# Fitting a helical minibinder to CtrA

An arginine projected from a helix of CtrA, the bacterial cell cycle response regulator, and met two helices of an 86-residue minibinder. Its charged tip offered polar contacts, while its hydrocarbon stem offered a surface for packing.

The target sequence was: MKILVVEDERKIADIICAGLTDNGFDVTHCADGHSGYKKASEGDQDLIVLDIMLPGRDGLDILRSIRKEEIDTPVILLTARNELGDRIKGLEQGADDYLAKPFYVEELVARILALQRRHHGVRRYSLQMGALRLDCIARQAGYNDQNIDLTSREFNLLEYLMRSAGQVFSRGQILEHVWGYDFDPGTNVVDVCIKRIRKKIAAIDEAGDLKHLIESVRGTGYRIPSE

The starting binder was: GLSPEEREKLNRNQTRLKRDILEDIEEQYRMEKDKGDKESAELIRKVLEKGNGRYSNEAYEIFNKAVESDEEERVKLLRELLEKVQ

Modelled complex:
């Protein structure tokens, strides 16, 4: 798997590149925005790790430009800590994920692997269940002609269940694959996320066609039926 | 009692959870703003500023209940949350 890392800070770049190489990735590193944009535009990378703050060309501007060129390579943005505006702008411009500095390299690897699993499954850029549709490139959910505004986590969870329709997933499996957790967070993030998805669908599903889309399987977990 | 390795893993796990909670609240801010619910959006913005990335599980439970609620109850719960965050 070929990963482009665009990061100007030598110490951070060294840590990222070493950690990714140790995990079996083929890493190309660019230390400035101009070279990063040029390499990203070639379209031969499987994923891009992109710092927002770069000399030459701003990382958000790079992201906007490659999306305009219809380059759909998954992008994880590296952001400055606690910069709300930059995170919102990144998501609006088509970033697939983001990670605030400082971070442990394990966190970055987990996010890369989660994106890899989504992109290396059956290559379906559109998922559909009745009138419900997911556009997995634009990361937009819709029911008939209406958009459903899902958080990134809600979208990832719904996508995960839809790609494996019929399969029951435990809360632990969902935590591992959607959150990347190998620990108990001490809060019901899975149940909350499921409840939010159900409520948003119910608000636009006047006919009730999707009222049983996500089934609770007592004592086991959740599934979307294959029917 | 924890070994240095166990303590470092616990610290990493707590950091990841804290980050994910913050990101969820930030995304809800965007959603309320985009929806035109200015009162909910402003209250969430204040929660983000006052909480400074440190939300107890109890605070997050109040936030989740607010997100699940109708506009009137959501505003009430967000005001309660704002009084409880540091």
């Amino acid at each position: 798997m070929k990963i482009l890392v665009v990061e100007d800070e030598r110490k951070i770049a060294d840590i990222i590149c070493a950690g990714l190489t140790d995990n079996g990735f083929d890493v190309t590193h660019c230390a400035d925005g101009h070279s990063g944009y040029k390499k990203a535009s070639e379209g031969d990378q499987d994923l891009i790790v992109l710092d927002i703050m770069l000399p030459g060309r701003d990382g958000l501007d790079i992201l906007r430009s490659i999306r305009k060129e219809e380059i759909d390579t998954p992008v994880i943005l590296l952001t400055a800590r606690n910069e709300l505006g930059d995170r919102i702008k990144g998501l609006e411009q088509g970033a697939d994920d983001y990670l605030a500095k400082p971070f442990y390299v394990e966190e970055l690897v987990a996010r890369i692997l989660a994106l890899q699993r989504r992109h290396h499954g059956v290559r379906r850029y559109s998922l559909q269940m009745g009138a419900l549709r997911l556009d997995c490139i634009a990361r937009q959910a819709g029911y008939n002609d209406q958009n459903i505004d899902l958080t990134s986590r809600e979208f990832n969870l719904l996508e995960y269940l839809m790609r494996s329709a019929g399969q029951v997933f435990s809360r632990g499996q969902i935590l591992e694959h959607v959150w990347g957790y190998d620990f108990d967070p001490g809060t019901n993030v899975v149940d909350v996320c499921i409840k939010r998805i159900r409520k948003k669908i119910a608000a636009i599903d006047e006919a009730g066609d999707l009222k049983h889309l996500i089934e609770s399987v007592r004592g086991t977990g959740y599934r979307i039926p294959s029917e | 009692g924890l070994s240095p390795e166990e303590r470092e893993k616990l610290n990493r796990n707590q950091t990841r959870l804290k980050r994910d909670i913050l990101e969820d609240i930030e995304e809800q801010y965007r959603m309320e703003k985009d929806k035109g619910d200015k009162e909910s959006a402003e209250l969430i913005r204040k929660v983000l500023e006052k909480g400074n990335g440190r939300y107890s599980n109890e605070a997050y439970e109040i936030f989740n209940k607010a997100v699940e609620s109708d506009e009137e109850e959501r505003v009430k719960l967000l005001r309660e949350l704002l009084e409880k965050v540091q």

All structures and binding effects described here came from computation, not measurement. Each mutant was made from the incumbent, the best design at that point, and compared with it. Edits always name binder residues.

## Helix 1 and its polar partners

The binder's first helix ran from target Y104, E106 and E107 toward that arginine, R196, and the target loop at D149 to T151.

If R19->Y was made, the binder was predicted to bind far worse. Binder R19 had formed a salt bridge with target E107, hydrogen-bonded to the backbone of A100 and P102, and rested on L99. Tyrosine could not supply the charge, which may have mattered in this setting, but the mutant could not be placed reliably enough to tell.

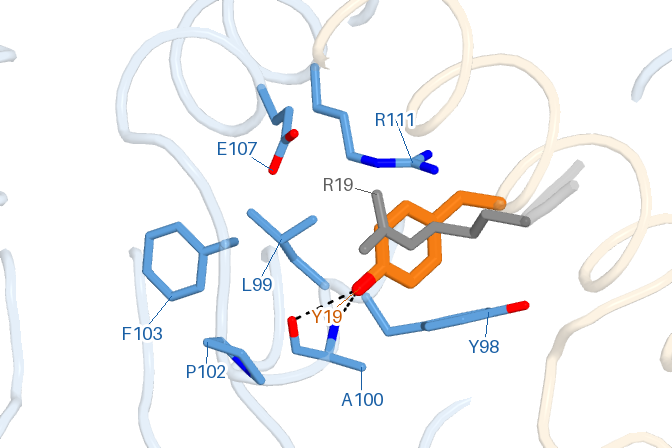
R19->Y is shown near target A100, P102 and E107, with the old side chain gray, the new one orange and target residues blue. In every panel, a dashed line is a polar contact in that particular model; only those that persist from model to model count as bonds in the text.

The thing to know about E8->N + D24->N + E26->N was that it greatly weakened the modelled interaction. Binder position 8 lost its hydrogen bond to target Y104, and position 26 its salt bridge to target R87. Binder N24 still hydrogen-bonded to target R196, but without the aspartate's charge pairing. The pose also shifted, separating binder R12 from target E106. No single edit could be blamed.

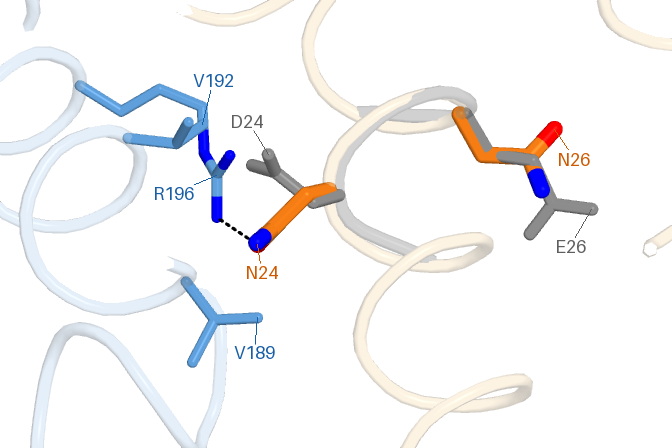
D24->N + E26->N is shown with target V189, V192 and R196, the old binder overlaid on the new pose.

One would have expected the R12->K mutant to bind about as tightly as the incumbent. Lysine kept both the salt bridge to target E106 and the packing against Y104, suggesting that either long, positive side chain served. The edit was not kept.

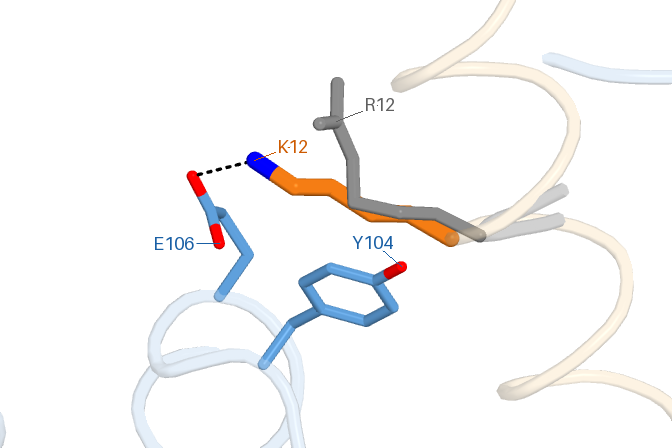
R12->K is shown beside target Y104 and E106.

With N13->D + E27->R + V67->A, the binder ranked far below the incumbent in predicted binding, and its placement was uncertain. Binder N13 had lain against target F183, E27 had hydrogen-bonded to target S152, and V67 had leaned on target R196. Arginine at 27 would be a poor substitute for a hydrogen-bond acceptor, though the other edits could also have been responsible.

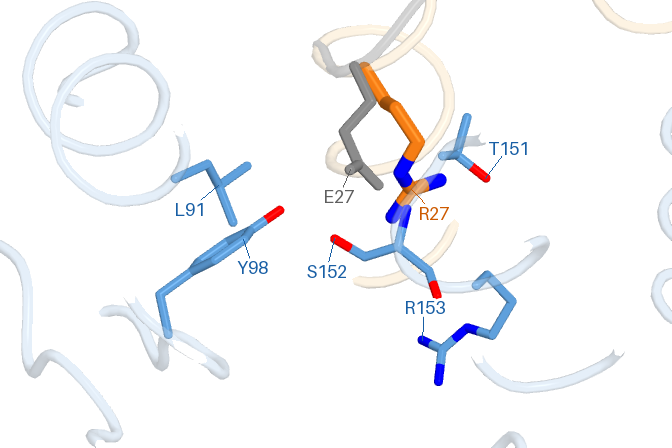
E27->R is overlaid on the earlier pose, near target T151, S152 and R153.

Computed affinity following E8->D + R19->Q + M31->A turned out far lower, again without a dependable pose. The edits shortened the partner of target Y104, neutralized the partner of target E107, and trimmed the methionine covering target D149, L150 and T151. Their costs could not be separated, and the starting design remained the incumbent.

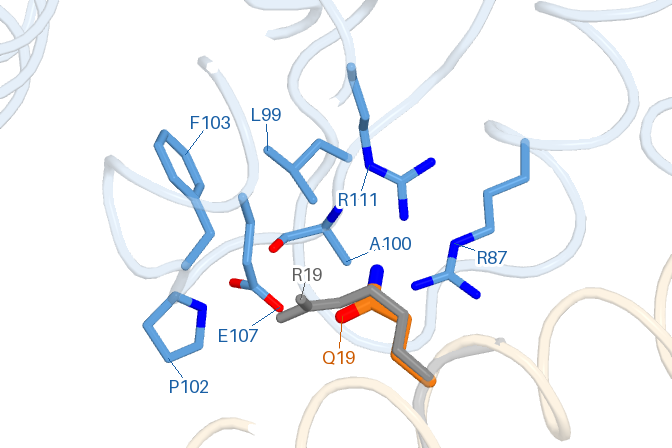
R19->Q is overlaid on the earlier pose, near target L99, A100, P102 and E107.

## The target's basic helices and neighbouring loops

If E68->I was made, in helix 3, the binder was predicted to bind better. The glutamate had formed a salt bridge with target K195, whereas isoleucine nestled against K195, R196 and K199. Their long hydrocarbon stems plausibly suited a nonpolar partner. Elsewhere, target D149 lost both a salt bridge with binder R30 and a close approach by the like-charged binder D34, so the effect may not have been purely local. This mutant became the incumbent.

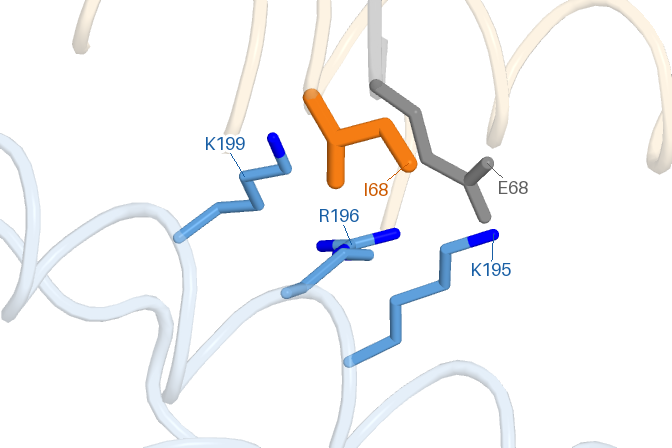
E68->I is shown against target K195, R196 and K199.

The thing to know about D20->L was that it sharply weakened the predicted interaction. Binder D20 had paired with target R153 and hydrogen-bonded to target Y181. Leucine, though similar in shape, could do neither, and no trustworthy pose emerged. These polar contacts probably helped anchor helix 1, so aspartate stayed.

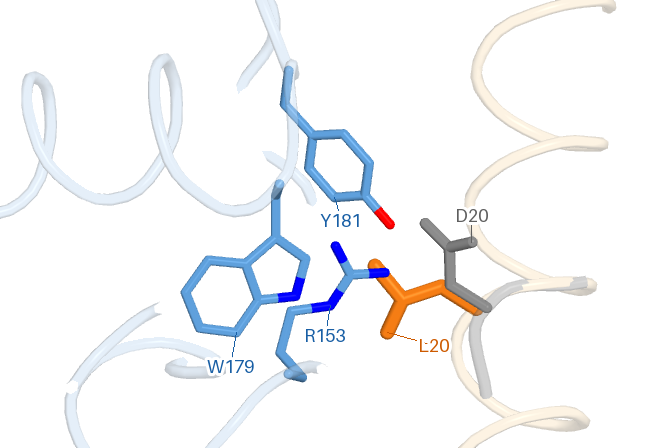
D20->L is overlaid on the earlier pose, among target R153, W179 and Y181.

One would have expected the Q28->N mutant to bind more tightly than the incumbent. Glutamine had only grazed target T151, R196 and K200, and the shorter asparagine still grazed the first two. Farther away, binder E61 gained packing against target T187, while binder R19 approached the like-charged target R111. These contacts did not clearly explain the gain, but the edit was carried forward alongside I68.

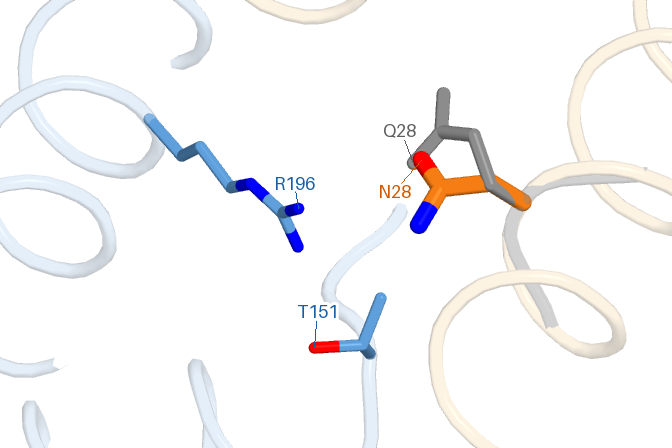
Q28->N is shown near target T151 and R196, the old binder overlaid on the new pose.

With M31->I, the binder ranked alongside the incumbent in predicted binding. Isoleucine covered target D149, L150 and T151 as methionine had, suggesting that either hydrophobic shape fitted. A backbone hydrogen bond between binder S69 and target K199 disappeared without evident cost. The incumbent stood.

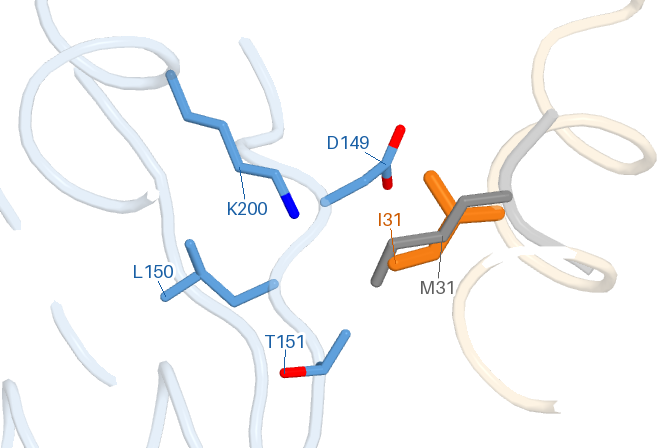
M31->I is shown against target D149, L150 and T151.

Predicted affinity following E23->Q + M31->I + N57->L turned out higher. Binder E23 had formed a salt bridge with target R111 but also sat near the acidic target D97; glutamine gave up both and merely brushed target S152. Binder I31 kept the loop contacts, and L57 lay on target G186, where asparagine had touched T187. Binder E61 also gained a hydrogen bond to target T187.

Because M31->I alone had been neutral, relief of repulsion at 23 or new packing at 57 seemed likelier explanations, although neither was isolated. All three edits entered the incumbent.

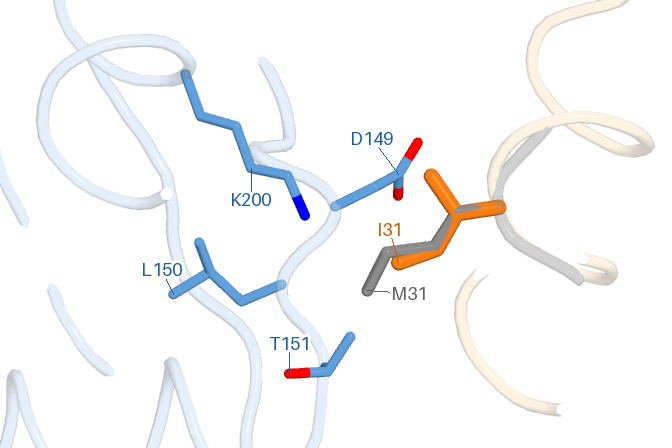
M31->I is shown near target D149, L150 and T151, the old binder overlaid on the new pose.

If D70->T was made, the binder was expected to bind about equally well. This loop aspartate had only skimmed target K199, and threonine found no lasting partner. Binder I68 lost a backbone hydrogen bond to target K199, apparently at little cost. The edit was set aside.

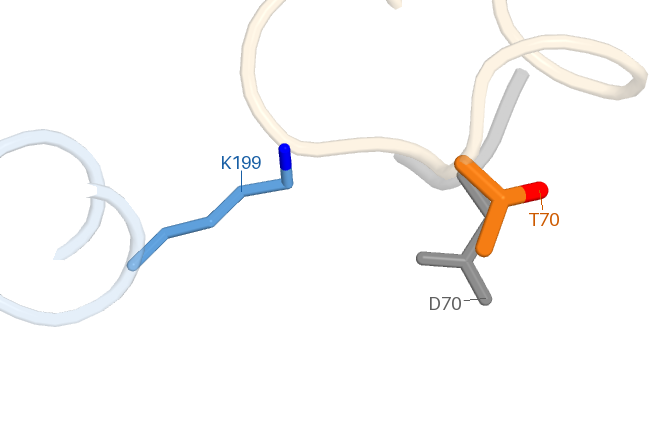
D70->T is shown beside target K199.

## Helix 1 around target Y104, E107 and Y181

The thing to know about T15->R was that it left the predicted strength of binding essentially alone. Threonine had scarcely reached target Y104, while arginine lay against it and formed a hydrogen bond. Restraining and desolvating a flexible, charged side chain may have offset those contacts. Threonine stayed.

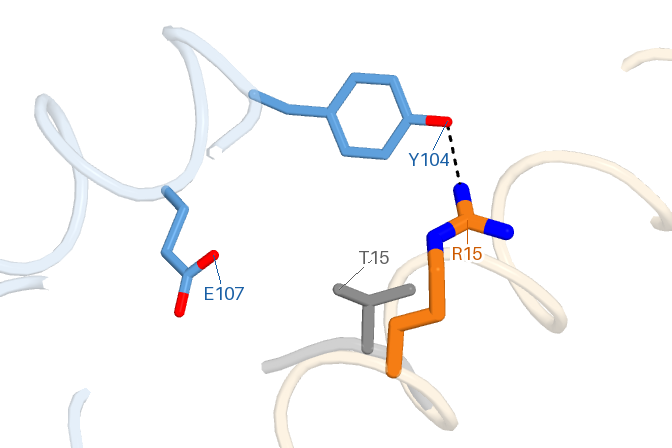
T15->R is shown with target Y104 and E107.

One would have expected the R19->W mutant to bind about as tightly as the incumbent. Tryptophan exchanged the salt bridge to target E107 for packing against target R81 and A100, which perhaps compensated. Tyrosine had fared much worse here, but in the starting design, where R19 also held the target backbone. Either the different ring or the changed background could have explained the contrast. Arginine was retained.

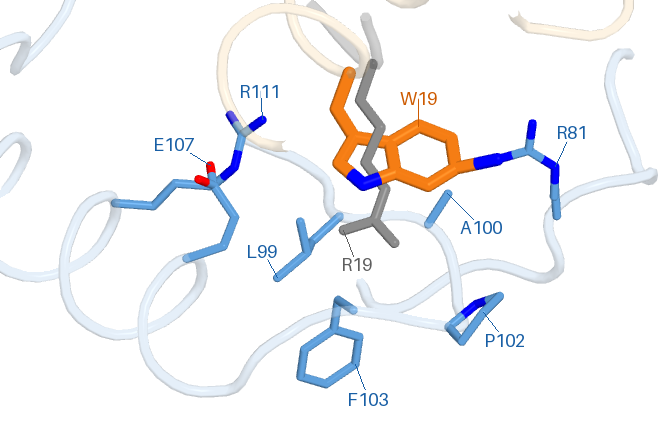
R19->W is shown near target R81, A100 and E107.

With R16->Y, the binder was predicted to rank level with the incumbent. Arginine had hydrogen-bonded to the backbone of target W179 and G180 and rested on G180 and Y181. Tyrosine instead bonded to the backbone of target E106 and contacted E107, A110 and F183. One set of contacts seemingly replaced another, and the incumbent was unchanged.

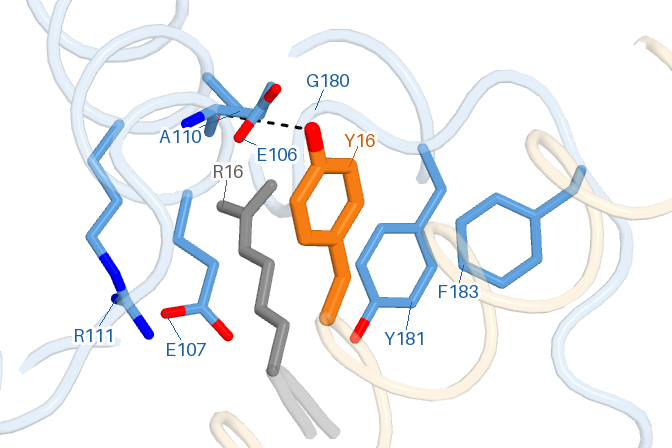
R16->Y is shown among target E106, E107, A110, G180, Y181 and F183.

Modelled affinity following N13->I + R19->I + N28->D turned out far lower. Binder I13 still touched target F183, but I19 lost the link to target E107. In a shifted pose, binder D28 paired with target R196, binder D24 switched from R196 to target R153, and binder K9 lost its salt bridge to target D182. The new aspartate may have competed for R196, but no mutant tested it alone. The combination was dropped.

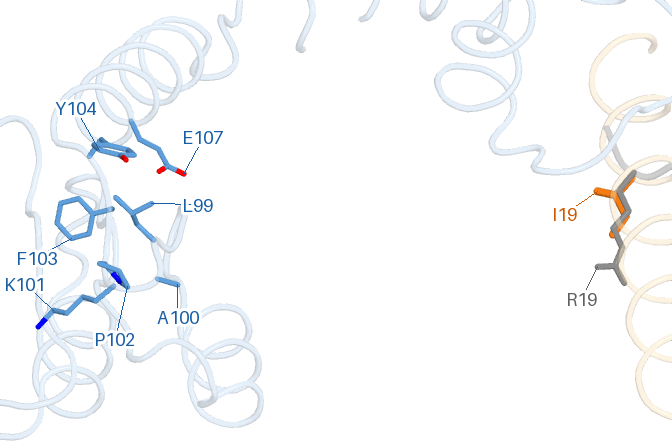
R19->I is shown near target A100, P102 and E107.

If R16->M was made, the binder was computed to bind about equally well. Methionine gave up the hydrogen bonds to the backbone of target W179 and G180 but fitted against target E107 and Y181. Together with the tyrosine result, this suggested that a sizeable side chain sufficed here. The edit was not adopted.

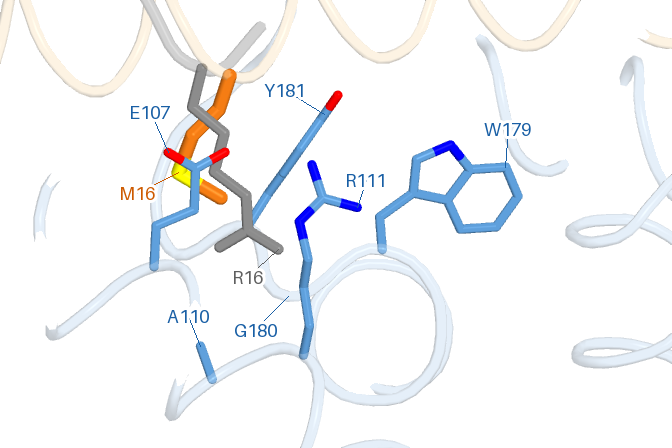
R16->M is shown with target E107, W179, G180 and Y181.

The thing to know about T15->F was that it left predicted binding much as it was. Phenylalanine spread across target P102, Y104 and E107, where threonine had only brushed Y104. As with arginine at this position, broader contact brought no clear benefit, and threonine remained.

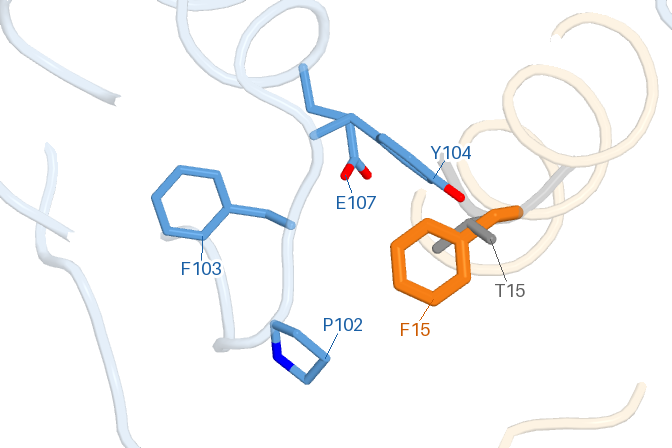
T15->F is shown against target P102, Y104 and E107.

One would have expected the L22->S mutant to bind roughly as tightly as the incumbent. Neither side chain made sustained contact with the target, which probably explained the tolerance. Binder Q23 gained a hydrogen bond to the backbone of target Y98, and binder L57 reached target T187, but the incumbent held.

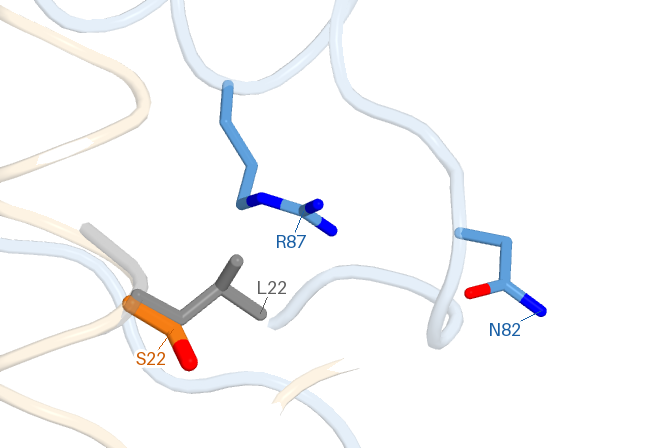
L22->S is shown with target N82 and R87.

## The whole interface

The best design carried E23->Q + Q28->N + M31->I + N57->L + E68->I. It ranked far above the start in predicted binding, and its interface was modelled with confidence.

Its sequence was: GLSPEEREKLNRNQTRLKRDILQDIEENYRIEKDKGDKESAELIRKVLEKGNGRYSLEAYEIFNKAVISDEEERVKLLRELLEKVQ

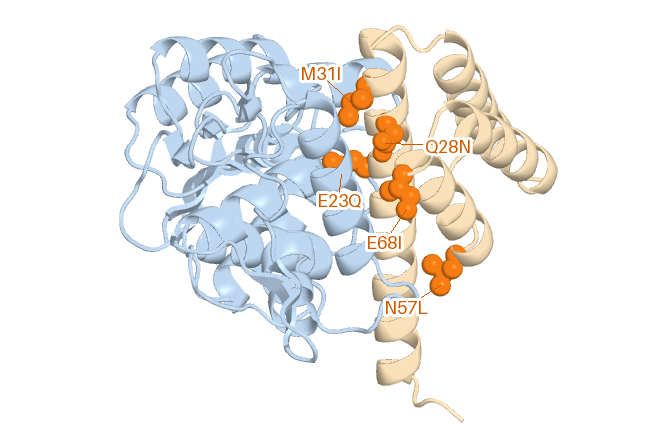
The final complex is shown with the target pale blue, the binder pale orange and the side chains that differ from the start as orange spheres.

The predictions favored an acidic middle on helix 1: binder D20 facing target R153 and Y181, binder D24 paired with target R196, and binder E27 accepting hydrogen bonds from target S152. The evidence was firmest for D20, since the others changed only in combinations. Nearer the helix's start, the favored design kept positive side chains at binder 9 and 12 for target D182 and E106, with binder N13 and L17 against the target's aromatic F183 and Y181.

Nonpolar packing was favored beside this polar centre, most clearly isoleucine at binder 68 against target K195 and R196, near binder N64 and V67. Binder 31 accepted methionine or isoleucine, and 28 did better with asparagine than glutamine. Binder Q23 and L57 were supported only as part of a combination.

Binder 16 accepted varied large side chains, while the edits at 15, 22 and 70 offered no clear gain. Binder 19 was safest as arginine, although tryptophan was tolerated in the improved design. Above all, the predictions argued against making binder D20 hydrophobic, and against combinations that stripped, reversed or rearranged the acidic contacts around target S152 and R196.